The target is a TfoX/Sxy family protein from a Thermoleophilia bacterium, possibly a single domain of it. The binder, a nanobody, meets it at a site made of helices and adjoining loops.

Target: MSPGTGAPEGMRNIGPTTAKWLTEVGIDSPERLRRVGAAEAYRMIKAWRPWDVTLILLWALEGAINDIDWIDVSPERRLELRREVDEVEPD

Starting nanobody: EVQLQASGGGLVQAGGSLRLSCAASRSIADAFLAGWYRQAPGKQRELVASINLKGLTNYPDSVKGRFAISRDNAENTVYLQMNSLKPEDTAVYYCNTLFVGSREFWGQGTQVTVSS

Structure prediction before any mutation:
Amino acid sequence: MSPGTGAPEGMRNIGPTTAKWLTEVGIDSPERLRRVGAAEAYRMIKAWRPWDVTLILLWALEGAINDIDWIDVSPERRLELRREVDEVEPD
Amino acid sequence: EVQLQASGGGLVQAGGSLRLSCAASRSIADAFLAGWYRQAPGKQRELVASINLKGLTNYPDSVKGRFAISRDNAENTVYLQMNSLKPEDTAVYYCNTLFVGSREFWGQGTQVTVSS
């Protein structure tokens, strides 16, 4: 569960910086992150601060939702997530 | 569906200022983000300012301190104040608004040309 900051801090893979970014785009609890999903949450944060964001964030969000380390997100799942993100990403 | 119209561009001397406006066809109060982007010929579109629901703003280093984004939800309008303009700021400027789970909506761009 998120600590008292309103961010999903405390979820696996989610440090203070990522928790802050999630809160800034309106994803202020683990329940909301799970409802939004990793691809959409990544899209929202990348739109907010594109200079600071890499695909590692996408893996971290997926792992947080499924309670696994981001490094363990499978190659097949990574490809699926990239397709979801690329479908909605700006040029 | 949101229609966006960017305006306020033009020709300006280096060191000058312009204020861009982005009028939305309906309420943008629920947009989690509004932003201004620019695209110079042969370059990729880049974000130059964004503002979230809480009024927090972000800028790349190239414009930080010179550009200021604001939004007026009562008027359904997003603004970009551009000061201390440089020839490198020459580009077509676009605005957008983003809603959770929705496609991005982009307006027509407005040309900004900064001469030395």
């Amino acid at each position: 569960m998120s600590p008292g900051t309103g961010a999903p801090e405390g979820m696996r893979n989610i440090g203070p910086t990522t928790a802050k970014w999630l809160t800034e785009v309106g994803i202020d609890s683990p329940e909301r992150l799970r409802r939004v999903g990793a691809a959409e949450a990544y899209r929202m944060i990348k739109a907010w601060r594109p200079w600071d964001v890499t695909l590692i964030l996408l893996w971290a969000l997926e792992g947080a939702i499924n309670d696994i380390d981001w490094i363990d997100v499978s190659p097949e799942r990574r490809l699926e997530l990239r397709r979801e993100v690329d479908e909605v990403e700006p040029d | 569906e949101v229609q966006l119209q960017a305006s306020g561009g033009g020709l300006v001397q280096a060191g000058g200022s312009l204020r861009l406006s982005c009028a939305a066809s309906r309420s943008i109060a629920d947009a989690f983000l509004a932003g201004w982007y620019r695209q110079a010929p042969g370059k990729q579109r880049e974000l130059v300012a964004s503002i979230n629901l809480k009024g927090l703003t972000n800028y790349p280093d190239s414009v930080k301190g010179r550009f200021a984004i604001s939004r007026d939800n009562a008027e359904n309008t997003v603004y970009l104040q551009m000061n201390s303009l440089k020839p490198e700021d020459t580009a077509v400027y676009y605005c957008n608004t983003l809603f959770v789970g929705s496609r991005e909506f982009w307006g027509q761009g407005t040309q900004v040309t900064v001469s030395s």

The site comprises target residues E24, V25, E40, R43, M44, A47, W48 and V88 in helices, and R49, P50, W51 and P90 in loops. Numbering is sequential along each chain, with no antibody scheme. Every structure and outcome here is computed, not measured.

## Trial 1: positions 56 and 58

In the binder's CDR2, L56 rests against target E24 and W48, while N58 touches W48 and W51 and hydrogen-bonds to W48's backbone. Do we keep L56→F with N58→D, or toss them?

Toss them: predicted binding is far worse, with no reliable pose. Phenylalanine may crowd the site, or aspartate may miss the amide's hydrogen-bond donor.

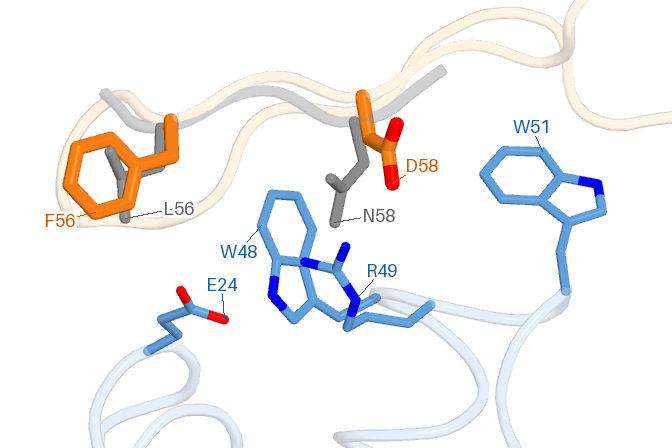
L56→F and N58→D near target E24, W48 and W51, with old side chains gray, new ones orange and target residues blue. Only one of the repeated predictions is pictured each time, with dashes for its possible hydrogen bonds; a bond that most other predictions lack is treated as absent in the text.

## Trial 2: positions 51 and 52

Binder I51 grazes target W48; N52 lies against it and hydrogen-bonds to target E24's backbone. Should we worry about I51→L with N52→H?

Yes, binding is predicted to worsen greatly, and the pose becomes uncertain. Histidine may fit poorly where asparagine bonds, though either mutation could be responsible.

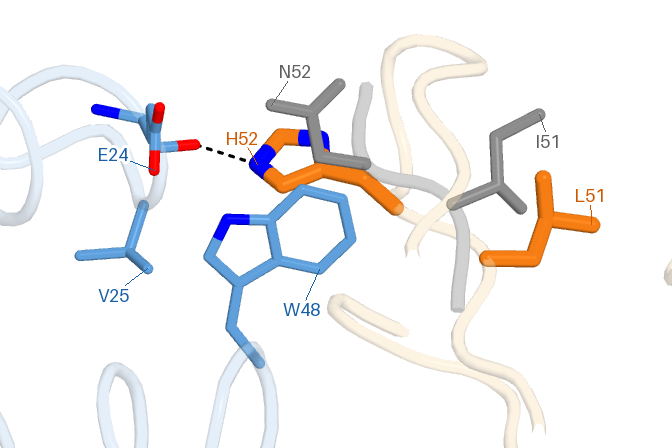
I51→L and N52→H near target E24, V25 and W48.

## Trial 3: position 99

F99, in CDR3, only brushes target E40. Where does F99→G stand against the current lead?

Far behind in predicted binding, with no dependable pose. So slight a contact cannot explain this; perhaps the ring supports the loop, which glycine would loosen.

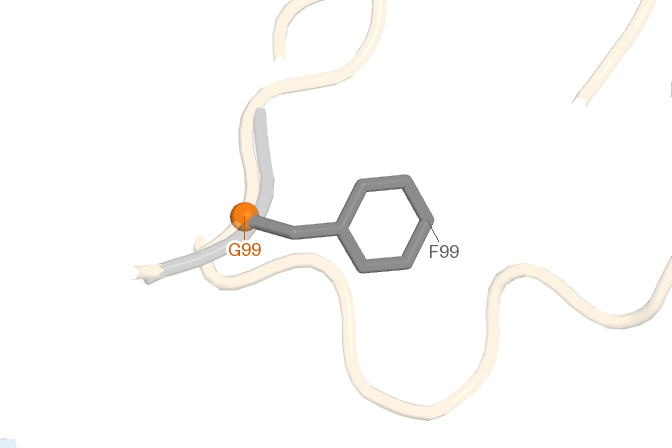
F99→G, with no target residue near enough to draw.

## Trial 4: positions 33 and 101

CDR1's L33 sits against target A47 and W48, and G101's backbone hydrogen-bonds to target E40. Does L33→R with G101→Y enhance binding?

No, predicted binding is essentially unaltered. Arginine keeps both contacts and bonds to A47's backbone. Tyrosine retains the E40 bond and adds others to the backbone of target R35 and V36. Burying polar groups may cost what these bonds earn.

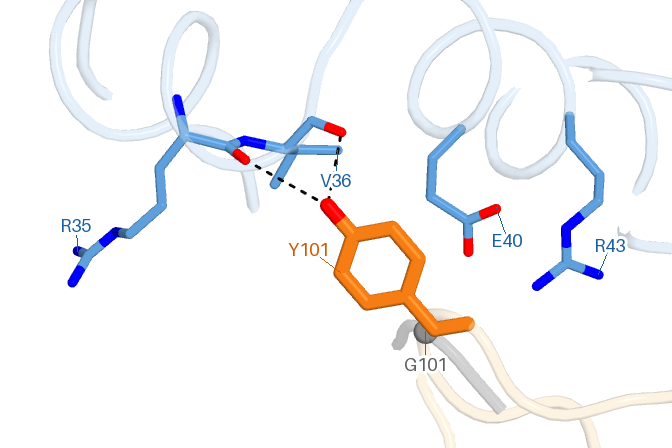
G101→Y near target R35, V36 and E40.

## Trial 5: positions 58 and 98

Binder N58 bonds to target W48's backbone, and L98 skims target A47. Are N58→Q and L98→V worth keeping?

No, predicted binding worsens and no trustworthy pose emerges. Glutamine's extra carbon may misplace the amide, but the shorter valine could also matter.

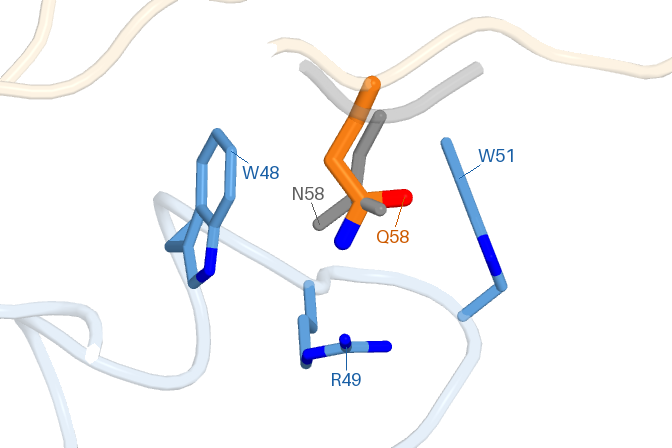
N58→Q near target W48, R49 and W51.

## Trial 6: positions 33 and 52

Binder L33 and N52 both touch target W48, and N52 bonds to E24's backbone. Might L33→F with N52→H wreck binding?

Yes, it is predicted to be far weaker, with the pose unresolved. Histidine 52 recurs from trial 2, which makes it a suspect, though it is never tested alone.

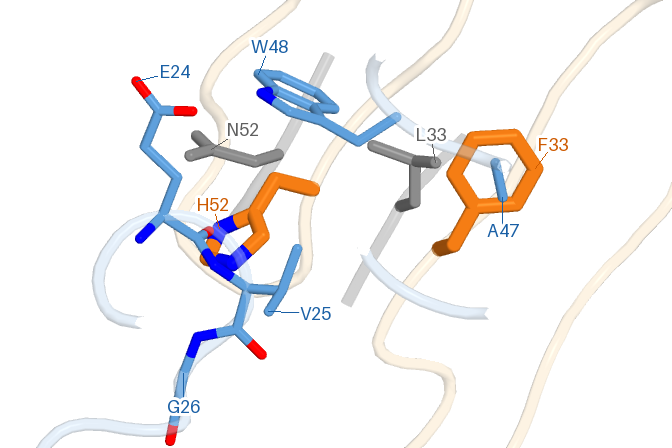
L33→F and N52→H near target E24, A47 and W48.

## Trial 7: position 104

CDR3's E104 has no lasting target contact. Where does E104→N place the design?

Ahead in predicted binding, so it becomes the current lead. N104 and framework W106 now both lean on target P90. Shedding a negative charge may ease the approach to the target's acidic tail.

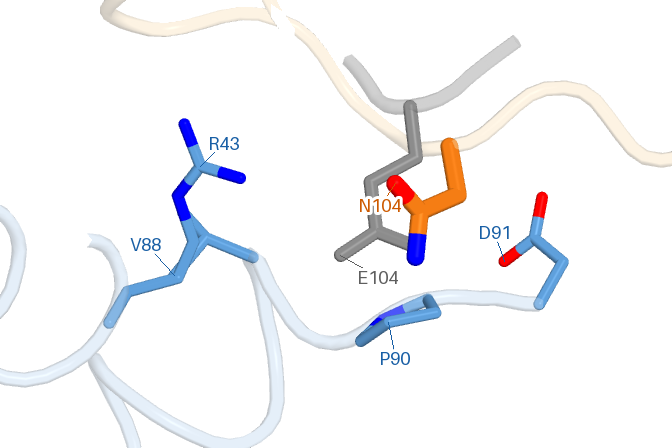
E104→N near target R43, P90 and D91.

## Trial 8: positions 54 and 102

Binder K54 grazes target T23, and S102's backbone bonds to target R43. Does K54→S with S102→D improve binding?

No, the prediction is about the same, and the current lead stays. S54 has no steady contact, D102 keeps the backbone bond, and binder N104 gains a bond to R43. A backbone bond can plausibly survive a change of side chain.

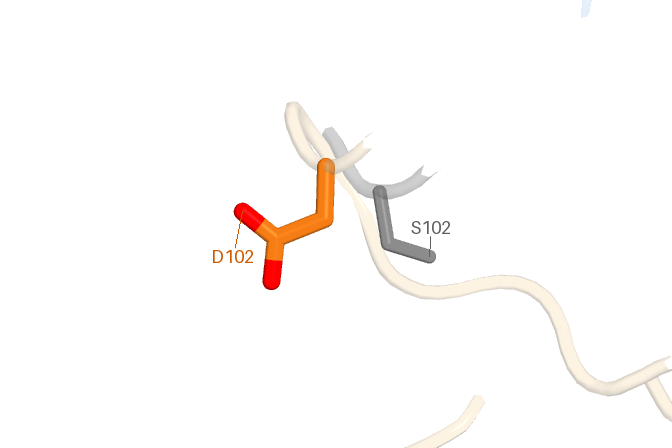
S102→D, with no target residue near enough to draw.

## Trial 9: positions 32 and 52

CDR1's F32 covers target V25 and M44, while N52 bonds to E24's backbone. Keep or toss F32→S with N52→E?

Toss: predicted binding falls sharply, and the pose is unreliable. Serine probably leaves a greasy patch uncovered, while glutamate brings a like charge toward target E24.

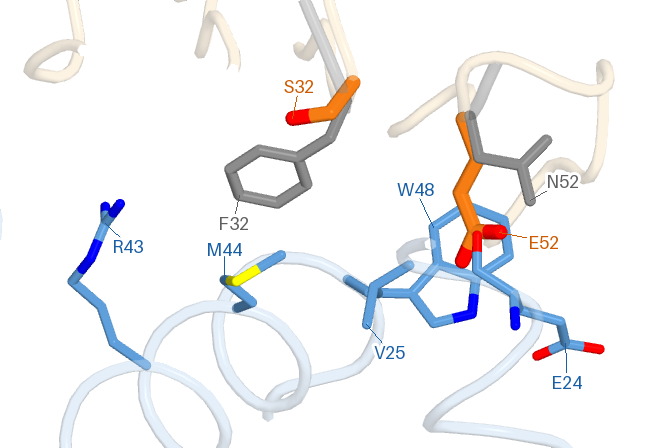
F32→S and N52→E, laid onto the earlier design's pose, near target E24, V25 and M44.

## Trial 10: positions 33 and 52

Binder L33 contacts target A47 and W48, and N52 contacts W48 and bonds to E24. Is there reason to fear L33→K with N52→I?

Yes, binding is predicted to worsen. K33 touches only A47, and I52 keeps W48 but its side chain cannot hydrogen-bond. Binder N104 and W106 also leave target P90. These losses seem to outweigh small gains elsewhere.

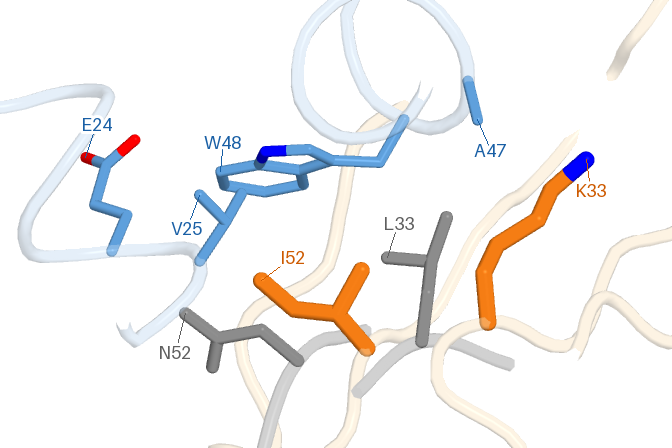
L33→K and N52→I near target E24, A47 and W48.

## Trial 11: position 32

Binder F32 lies on target V25 and M44. How does F32→Y compare with the current lead?

Level in predicted binding, so it is not adopted. Tyrosine holds M44 but not V25, while binder R103 replaces N104 and W106 on target P90. The added hydroxyl appears tolerated.

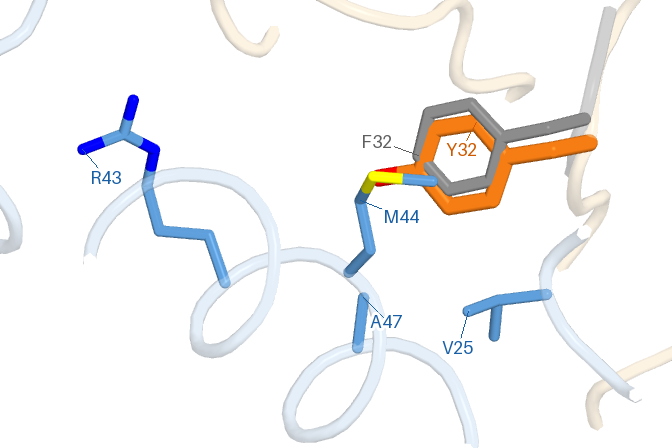
F32→Y near target V25 and M44.

## Trial 12: positions 59 and 103

Binder Y59 brushes target W51, and R103 brushes target E87 and D91. Does Y59→G with R103→F strengthen binding?

No, it reduces predicted binding, although F103 settles against target V88 and G59 still grazes W51. Glycine may loosen CDR2, or the acidic tail may favor arginine's positive charge.

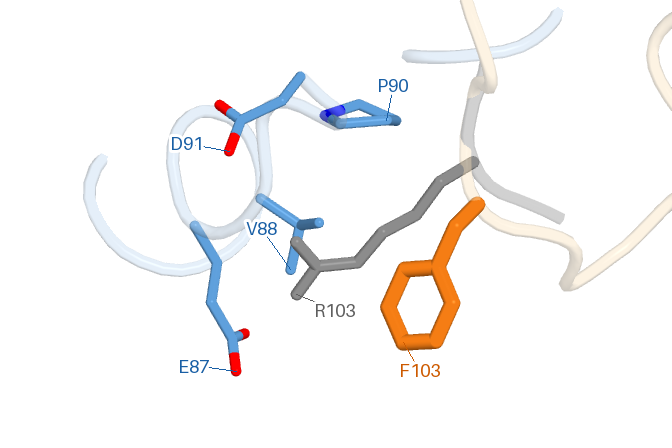
R103→F near target E87, V88 and D91.

## Trial 13: positions 53 and 54

In CDR2, L53 makes no steady target contact and K54 just reaches target T23. Do we keep L53→Q with K54→N?

Keep them: predicted binding improves, giving a new current lead. Neither new residue holds the target, and binder W106 loses P90, so contacts do not explain the gain. Neutral polar side chains may suit this exposed turn.

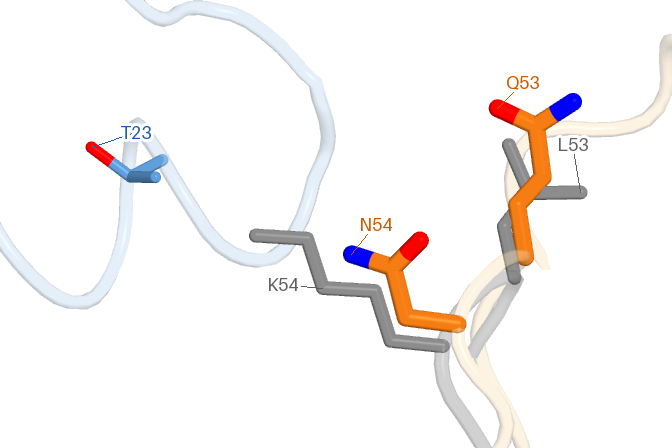
L53→Q and K54→N near target T23.

## Trial 14: positions 32 and 104

In the current lead, F32 rests on target M44 and N104 only grazes target R43. Should F32→I with N104→E, which restores the starting glutamate, concern us?

No, binding is predicted to improve, and both carry forward. I32 covers V25 and M44, and E104 meets target P90. Binder L98 takes over from V100 on M44, and S102 bonds to target E40 and R43 as F99 loses its R43 bond. Compact isoleucine may let CDR3 settle differently. Glutamate's return also casts doubt on the charge explanation in trial 7.

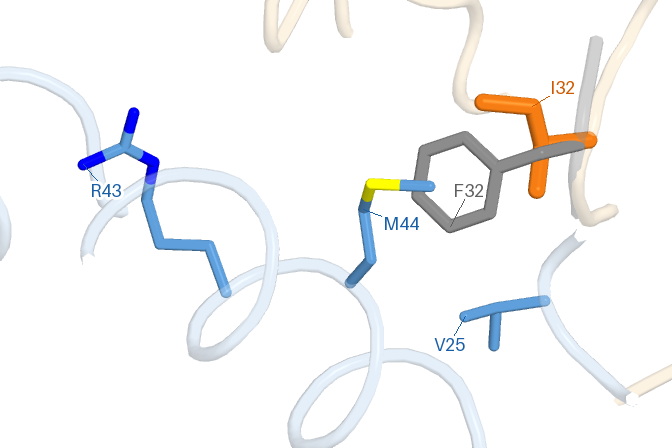
F32→I near target V25, R43 and M44.

## Trial 15: position 100

Binder V100 now only skims target E40. Where does V100→I stand?

Level with the current lead in predicted binding, so valine stays. Isoleucine brushes target R32, V36 and E40, probably too lightly to matter.

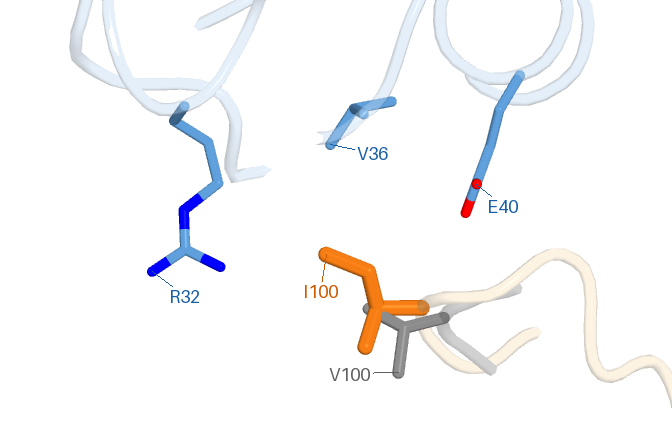
V100→I near target R32, V36 and E40.

## Trial 16: position 32

Binder I32 sits on target V25 and M44. Does I32→F enhance binding?

No, predicted binding drops. Phenylalanine touches both residues, but binder L98 loses M44, and an added S102 bond to target E40 does not compensate. This lone reversal supports isoleucine's part in trial 14, perhaps because it leaves room for L98.

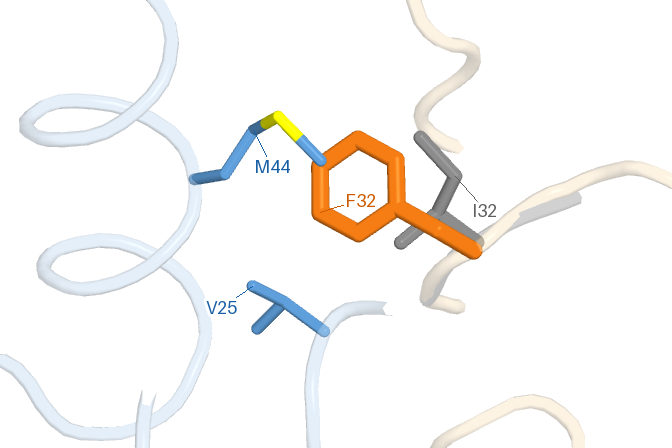
I32→F near target V25 and M44.

## Trial 17: positions 50 and 56

Binder S50 touches target W48 and hydrogen-bonds to its backbone, while L56 spans E24 and W48. Keep or toss S50→M with L56→T?

Toss: predicted binding is far worse. Both still touch W48, but the hydrogen bond and E24 contact vanish, and binder W106 is off target P90. Methionine lacks serine's hydroxyl, and threonine probably lacks leucine's reach.

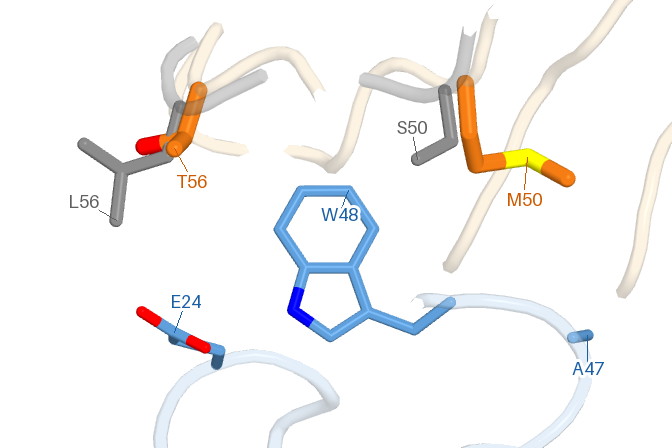
S50→M and L56→T near target E24, A47 and W48.

## Trial 18: position 59

Binder Y59 lightly touches target W51. Could Y59→F harm binding?

It seems not: predicted binding is about unchanged, and tyrosine stays. Phenylalanine grazes W51 too, suggesting the hydroxyl contributes little.

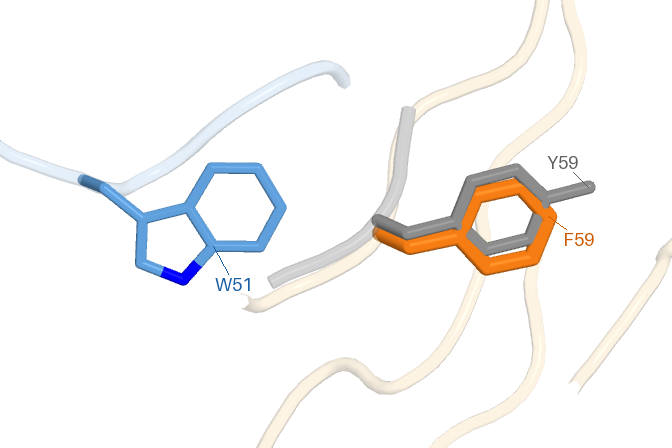
Y59→F near target W51.

## What the target wants

The best design comes from trial 14 and carries F32→I, L53→Q and K54→N. Its modelled interface is confident, and its predicted binding is far better than at the start.

Final nanobody: EVQLQASGGGLVQAGGSLRLSCAASRSIADAILAGWYRQAPGKQRELVASINQNGLTNYPDSVKGRFAISRDNAENTVYLQMNSLKPEDTAVYYCNTLFVGSREFWGQGTQVTVSS

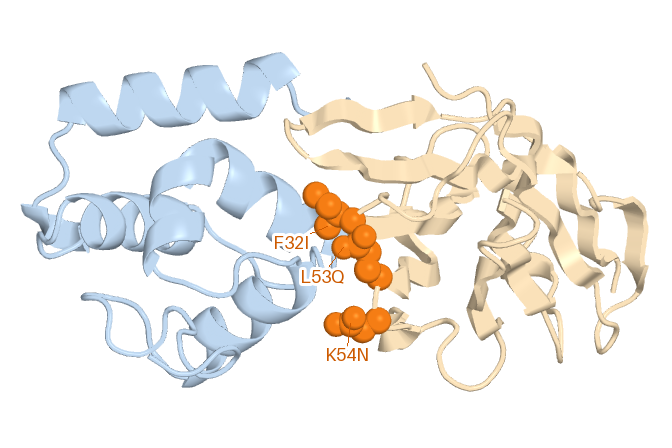
The final complex, target pale blue and binder pale orange, with side chains that differ from the start as orange spheres.

The predictions favor surrounding target W48 with small polar side chains and leucines. Binder S50 and N58 bond to its backbone, N52 bonds to E24's backbone, and L33 and L56 supply nonpolar packing. Framework L47 and P60 cover the target's P50–W51 loop.

At target V25 and M44, they favor isoleucine over phenylalanine at binder position 32, with L98 sharing M44. In CDR3, G101 and S102 hydrogen-bond to target E40 and R43, largely through backbone, while E104 and framework W106 meet P90. Neutral amides are favored as a pair at binder positions 53 and 54.

The predictions argue against glycine at binder position 99 and against replacing S50, N52, L56 or N58, although those four are only ever changed in pairs. Extra contacts alone do not ensure better predicted binding.